Client: The target is the Regulator of ribonuclease activity B domain-containing protein from Paracoccaceae.

Target sequence: MDLKQQKAETEQVFREIQSMESLPEKACINFQFVTDEPKADWDGFTEAAEAAGYTVEWYEADDEDDEDCLEITTGPVVLTFENLWAEEEKLTLMAAIYGFIADGWGFFEEE

Starting nanobody sequence: EVQLLESGGGEVQPGGSLRLSCAASGFTFSEYAMSWYRQAPGKQREWVSIILKSGGTRYAESVKGRFTISRDNAKNTLYLQMSSLRAEDTAVYYCARLRFIWWVGRRPPAFAYWGQGTLVTVKP

Consultant: All the structures and outcomes here are computed predictions, and none has been tested experimentally.

Client: Numbering each chain sequentially, the first design is V104L in the binder's CDR3. Val104 touches target Val13 and Trp105, and shares a backbone hydrogen bond with the latter. What does leucine do?

Consultant: It scores about level with the parent sequence, meaning the best design so far, so valine stays. Leu104 keeps the backbone bond and the Val13 contact but loses the packing against Trp105. The backbone pairing may matter more than the exact aliphatic side chain.

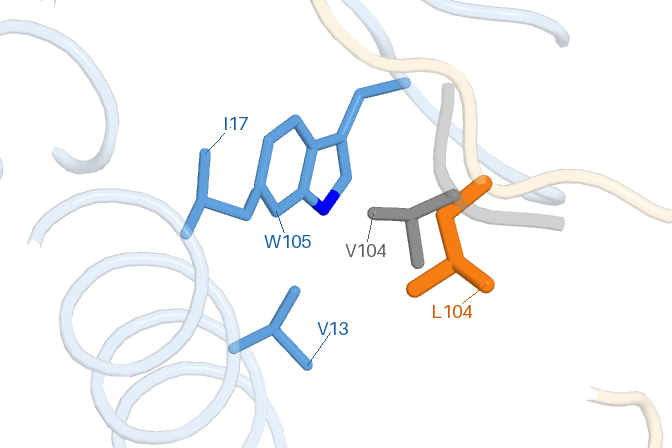
V104L beside target Val13, Ile17 and Trp105, with the old side chain gray, the new one orange and target residues blue. Dashes in these pictures mark polar contacts in a single prediction; the text follows the consensus of the predictions, so the two can differ.

Client: Pro109 in CDR3 only grazes target Gln32 and Glu71. How does P109N fare?

Consultant: Predicted binding is essentially unchanged, and the mutation is not kept. Asn109 makes similarly marginal contact, while binder Gln44 and Val104 lose touch with target Asp65 and Val13, respectively. The proline ring itself seems dispensable.

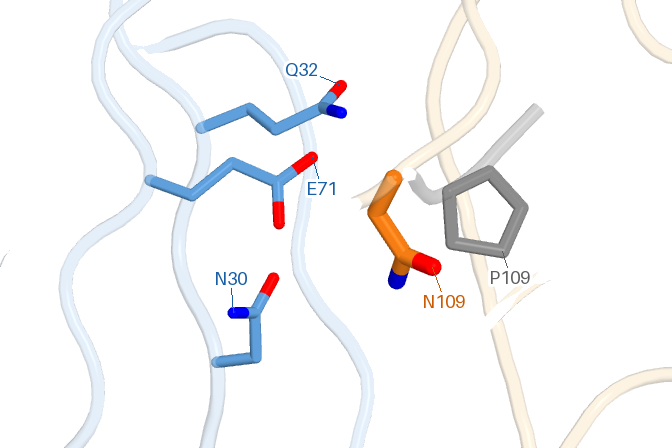
P109N near target Asn30, Gln32 and Glu71.

Client: What about W103F? This CDR3 tryptophan lies across the target's strands at Asn30, Gln32, Gly104, Trp105 and Gly106.

Consultant: The two are comparable by the score, so Trp103 remains. Phenylalanine still covers target Gln32, Trp105 and Gly106, and among other shifts, the backbone of binder Arg107 gains a hydrogen bond to Gln32. A smaller nonpolar ring apparently supplies enough of the packing.

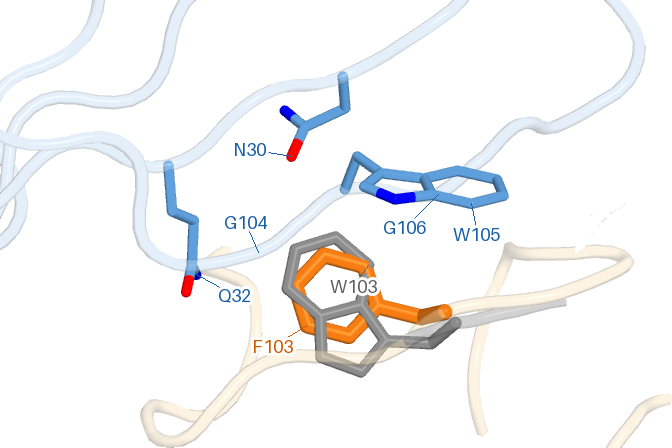
W103F against target Asn30, Gln32, Trp105 and Gly106.

Client: Binder Arg107, also in CDR3, touches target Glu67 and Cys69 and hydrogen-bonds to the Glu67 backbone. What happens with R107S?

Consultant: It makes no appreciable difference in silico, and the parent sequence stands. Ser107 hydrogen-bonds to target Asp103 through both its backbone and its side chain, which may offset the lost arginine contacts.

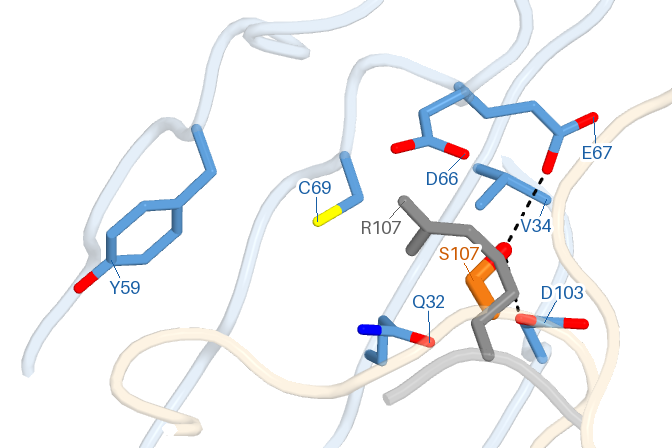
R107S among target Glu67, Cys69 and Asp103.

Client: And I101V? In CDR3, Ile101 contacts target Pro24, Phe107, Phe108 and Glu109, and pairs its backbone with that of Phe107.

Consultant: The complex is predicted to be about as stable as before, and isoleucine is retained. Val101 touches only Phe107 but preserves the backbone hydrogen bond. Both residues are beta-branched and favor an extended chain, which could explain the tolerance.

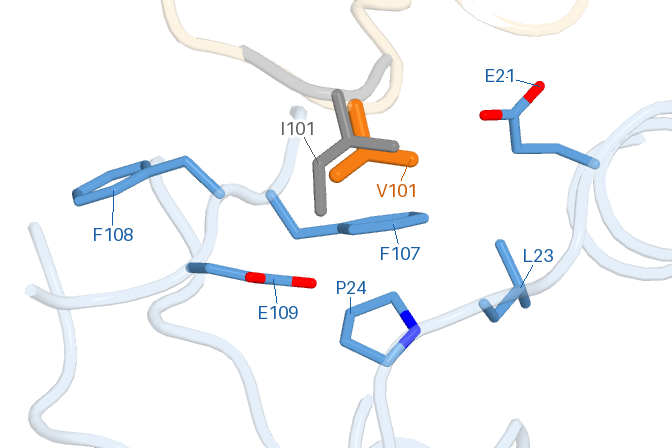
I101V with target Pro24, Phe107, Phe108 and Glu109.

Client: Phe111 in CDR3 rests against Glu57 on a target strand. What does F111H give?

Consultant: This mutation is predicted to improve binding and enters the parent sequence. His111 forms a hydrogen bond to Glu57. A polar ring probably suits the carboxylate better than a purely hydrophobic one, and the gain comes despite lost contacts with target Asp65 and Met20.

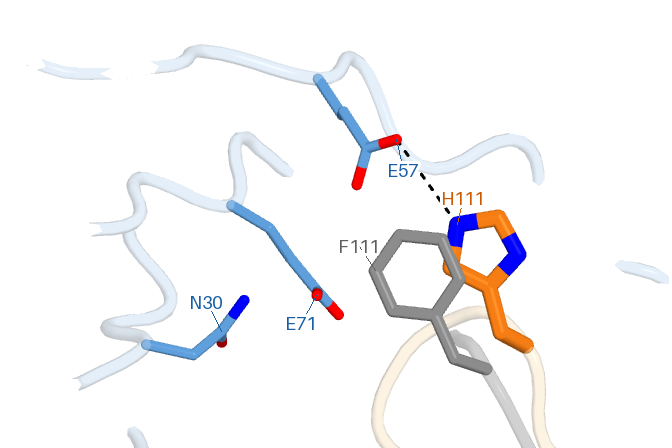
F111H beside target Asn30, Glu57 and Glu71.

Client: In CDR2, Gly56 makes only glancing contact with target Met20. How does G56A compare?

Consultant: It scores below the parent sequence and is dropped. The nanobody has no reliable modelled placement, so the cause is uncertain. The added methyl might crowd its surroundings, or the loop might need backbone angles that glycine adopts more easily.

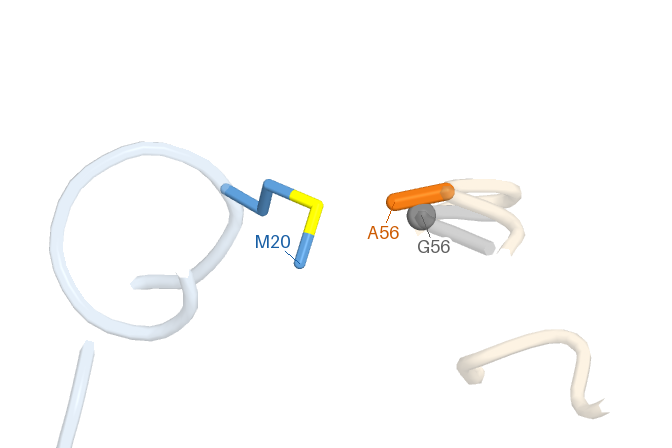
G56A next to target Met20.

Client: Back in CDR3, Phe100 sits against target Asn30, Gly106, Phe107 and Phe108. What is expected of F100W?

Consultant: It is predicted to destabilize the complex, so it is not carried forward. The binding geometry is too uncertain to assign contacts. One possibility is that the larger indole does not fit against these strands.

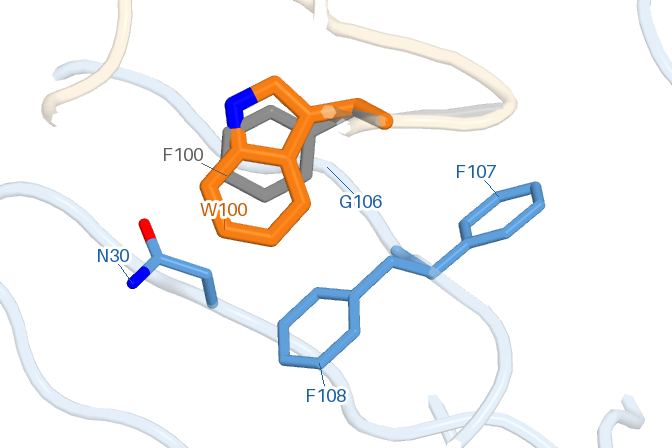
F100W with target Asn30, Gly106, Phe107 and Phe108.

Client: What about K53N, where the CDR2 lysine just brushes target Glu21?

Consultant: That design underperforms in silico, and Lys53 stays. Asn53 is equally peripheral. Elsewhere, binder Trp102 loses contact with target Trp105 and binder Trp103 with target Asn30, while binder Val104 gains target Val13. The effect may be indirect, since the local contacts don't explain it.

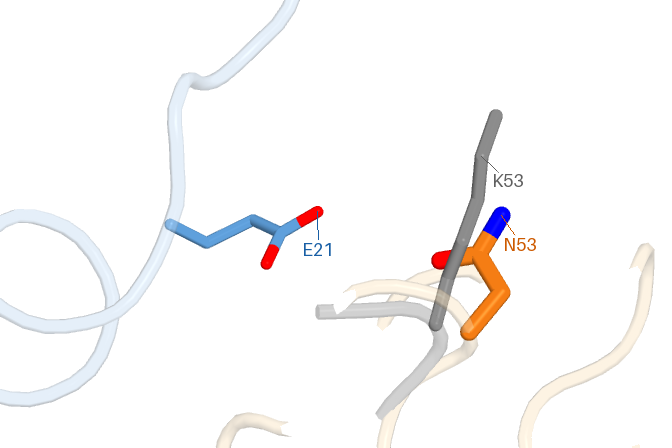
K53N near target Glu21.

Client: F100T replaces the binder phenylalanine that touches target Asn30, Gly106, Phe107 and Phe108. How does threonine do?

Consultant: It is superior by the score, so the parent sequence now carries F100T along with F111H. Thr100 contacts just Phe107 and Phe108, so broader contact is not the explanation. A compact, beta-branched residue may fit more easily and support the extended backbone beside the target's strand.

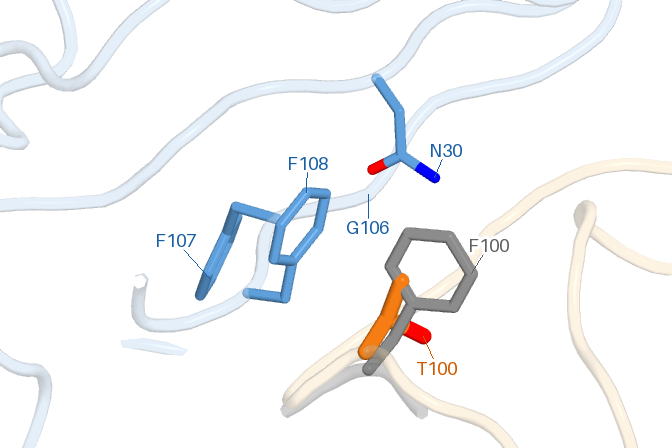
F100T with target Asn30, Gly106, Phe107 and Phe108.

Client: Ala110 in CDR3 leans on target Tyr59, and its backbone hydrogen-bonds to target Glu71. What follows from A110D?

Consultant: It is predicted to impair binding severely, and alanine is kept. Asp110 preserves both interactions but brings a negative charge close to target Glu57 and Glu71. Repulsion from this acidic patch is the likely cause, even with the hydrogen bond intact.

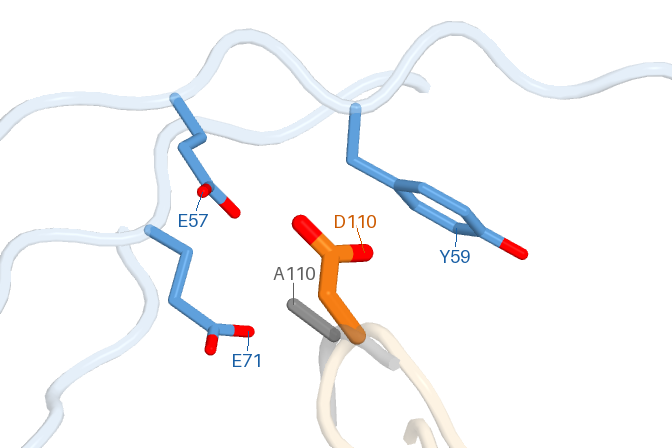
A110D beside target Glu57, Tyr59 and Glu71.

Client: Next is W103Y, at the binder tryptophan spanning target Asn30, Gln32 and Gly104 through Gly106. Where does it land?

Consultant: Far below the parent sequence by the score, so it is set aside. Tyr103 keeps only Gln32 and Trp105, while the backbones of binder Arg106 and Arg107 gain hydrogen bonds to target Asp103. Since phenylalanine is tolerated, the hydroxyl may be hard to accommodate, although that comparison involves a different parent sequence.

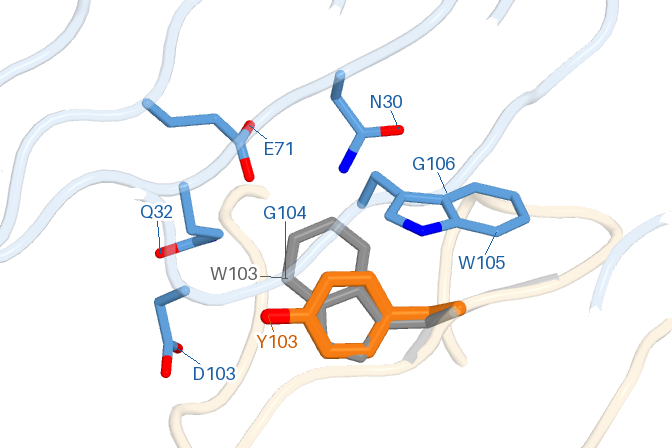
W103Y among target Asn30, Gln32, Asp103, Trp105 and Gly106.

Client: Binder Pro109 now lies at the fringe of target Asn30, Gln32 and Glu71. What does P109I do?

Consultant: It underperforms by a wide margin in silico, and proline remains. No dependable arrangement of the complex emerges. Asparagine is tolerated in the starting sequence, so the trouble may be isoleucine's branched, hydrophobic bulk more than the loss of proline.

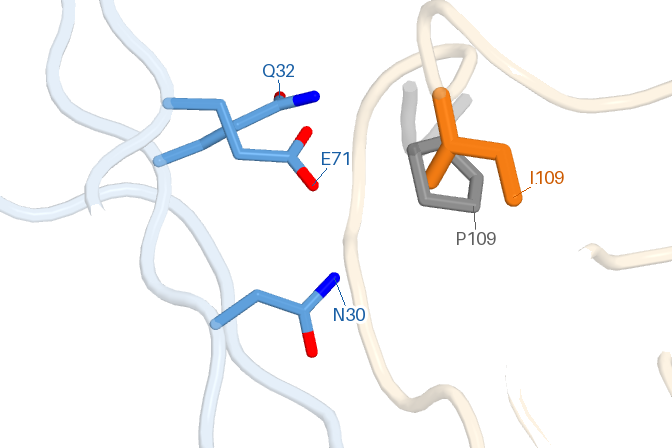
P109I laid onto the earlier design's pose, near target Asn30, Gln32 and Glu71.

Client: Binder His111 both touches and hydrogen-bonds to target Glu57. How about H111N?

Consultant: The mutation is predicted to destabilize the complex greatly and is discarded. Asn111 loses Glu57 and only skims target Tyr59. Binder Leu52 and Thr100 also lose contact with target Met20 and Phe107, respectively. Polarity alone seems insufficient: histidine probably offers the reach to make the bond as well as a ring for packing.

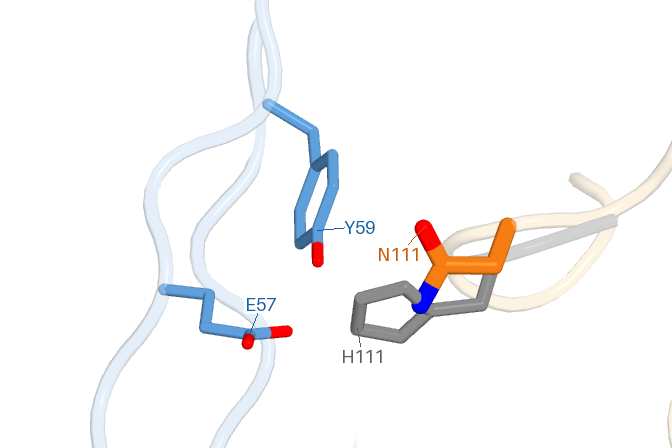
H111N near target Glu57 and Tyr59.

Client: And T100P, where the binder's threonine meets target Phe107 and Phe108?

Consultant: This design is far inferior by the score, so Thr100 stays. Its docking is too uncertain to describe. Proline restricts the backbone and removes an amide hydrogen, which could distort the neighboring stretch that pairs with the target.

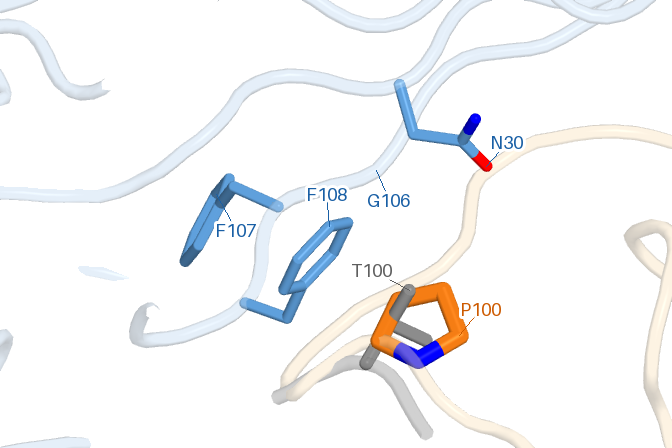
T100P with target Asn30, Gly106, Phe107 and Phe108.

Client: Binder Ile101 currently contacts target Pro24, Phe107 and Phe108, with its backbone bonded to Phe107. What comes of I101A?

Consultant: It is predicted to impair binding and is not adopted. Ala101 retains only the packing and backbone bond with Phe107, and binder Thr100 loses target Phe108. Valine makes the same direct contacts without a penalty in the starting sequence, so alanine may lack the branching that steadies this segment.

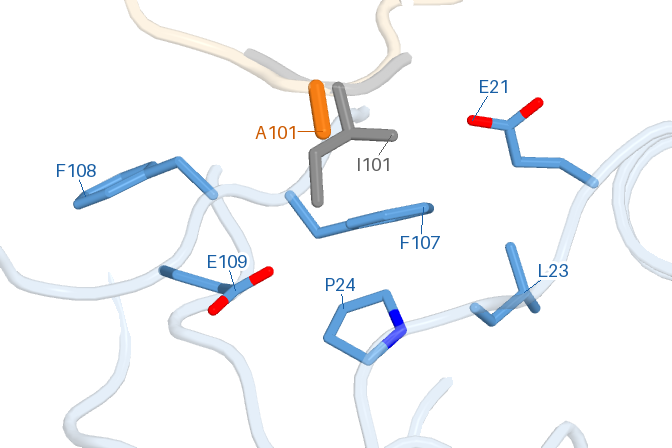
I101A beside target Pro24, Phe107 and Phe108.

Client: Gly105 in CDR3 lightly touches target Asp103 and Gly104. How does G105Q score?

Consultant: It scores far below the parent sequence, which keeps its glycine. With no trustworthy model of the bound state, the reason is tentative. There may be no room for a side chain, or the loop may need glycine's flexibility to turn here.

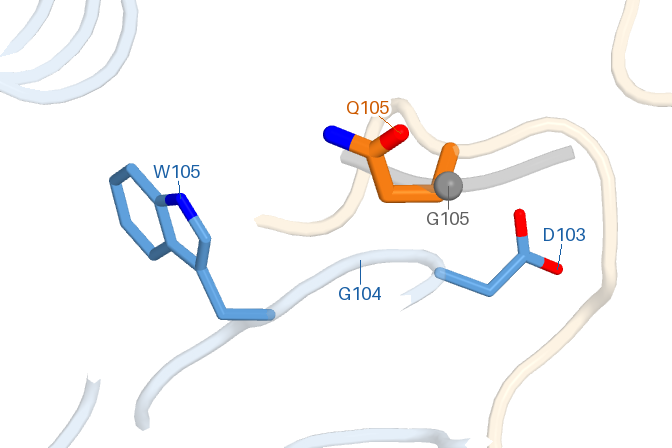
G105Q near target Asp103, Gly104 and Trp105.

Client: Its CDR3 neighbor Arg106 forms a salt bridge with target Asp103. What about R106Q?

Consultant: Predicted binding hardly moves, and the parent sequence is unchanged. Gln106 has no persistent contact with the target. The salt bridge therefore seems to contribute little, as is common when water competes for the charges.

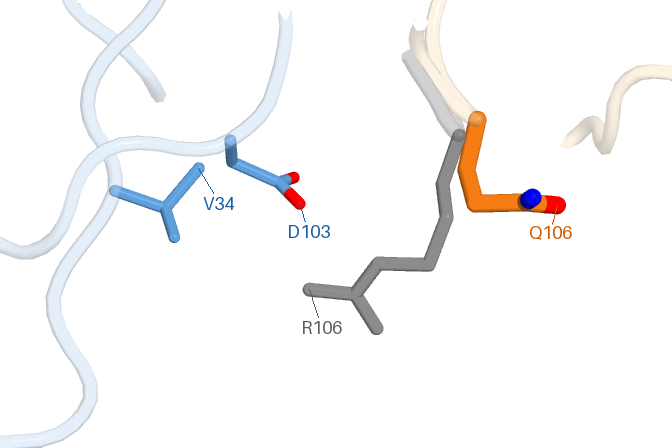
R106Q with target Val34 and Asp103.

Client: Trp102 in CDR3 contacts the target's helix at Val13 and Ile17 and its strand at Trp105 and Phe107, with a backbone hydrogen bond to Phe107. What does W102A do?

Consultant: It strongly outperforms the parent sequence in silico and is kept. Ala102 touches only Ile17 and Phe107, and the backbone bond is no longer seen. Binder Arg58 gains packing against target Glu16, and binder Val104 against target Val13. Removing the indole may let the nanobody settle against the helix, though the contacts alone don't explain so large a gain.

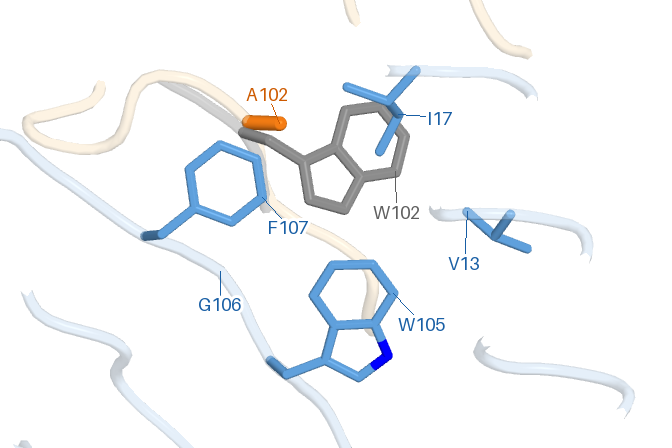
W102A among target Val13, Ile17, Trp105 and Phe107.

Client: Which design is best overall?

Consultant: The one combining F100T, W102A and F111H. It scores far above the starting sequence, and its interface is predicted with confidence.

Final sequence: EVQLLESGGGEVQPGGSLRLSCAASGFTFSEYAMSWYRQAPGKQREWVSIILKSGGTRYAESVKGRFTISRDNAKNTLYLQMSSLRAEDTAVYYCARLRTIAWVGRRPPAHAYWGQGTLVTVKP

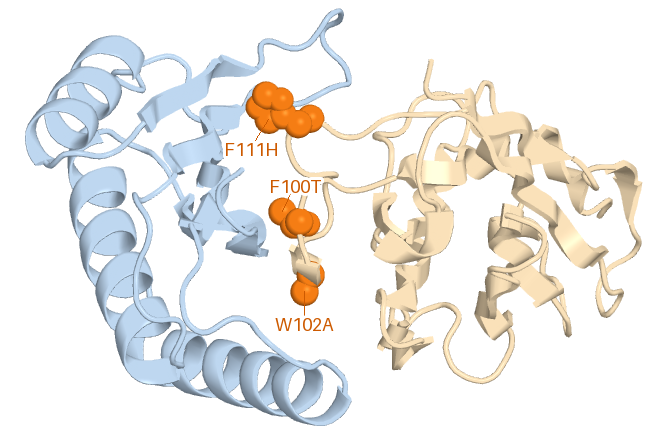
The whole final complex, with the target pale blue, the binder pale orange and the side chains changed by F100T, W102A and F111H as orange spheres.

Client: So what does this target want from a binder?

Consultant: The predictions favor a CDR3 that runs along the target's strand, with binder residues 101 and 104 making backbone hydrogen bonds to target Phe107 and Trp105. Along that stretch of the binder, they prefer compact threonine at 100, branched isoleucine or valine at 101, small alanine at 102, tryptophan or phenylalanine at 103, valine or leucine at 104, and glycine at 105.

At the target's acidic patch of Glu57 and Glu71, they favor a small, neutral residue at binder position 110 and a hydrogen-bonding histidine at 111. CDR2 adds support in the model, with Leu52 and Ser54 meeting target Met20 and Glu21, and Arg58 forming a salt bridge with target Glu16. The binder's arginines at 106 and 107 each appear replaceable by a neutral polar residue.

In the binder, the predictions argue against negative charge at 110, tryptophan or proline at 100, alanine at 101, a bulky ring at 102, tyrosine at 103, isoleucine at 109, asparagine at 53 or 111, and replacing the glycines at 56 and 105. Overall, they favor side chains of suitable size and polarity over those that simply touch more of the target.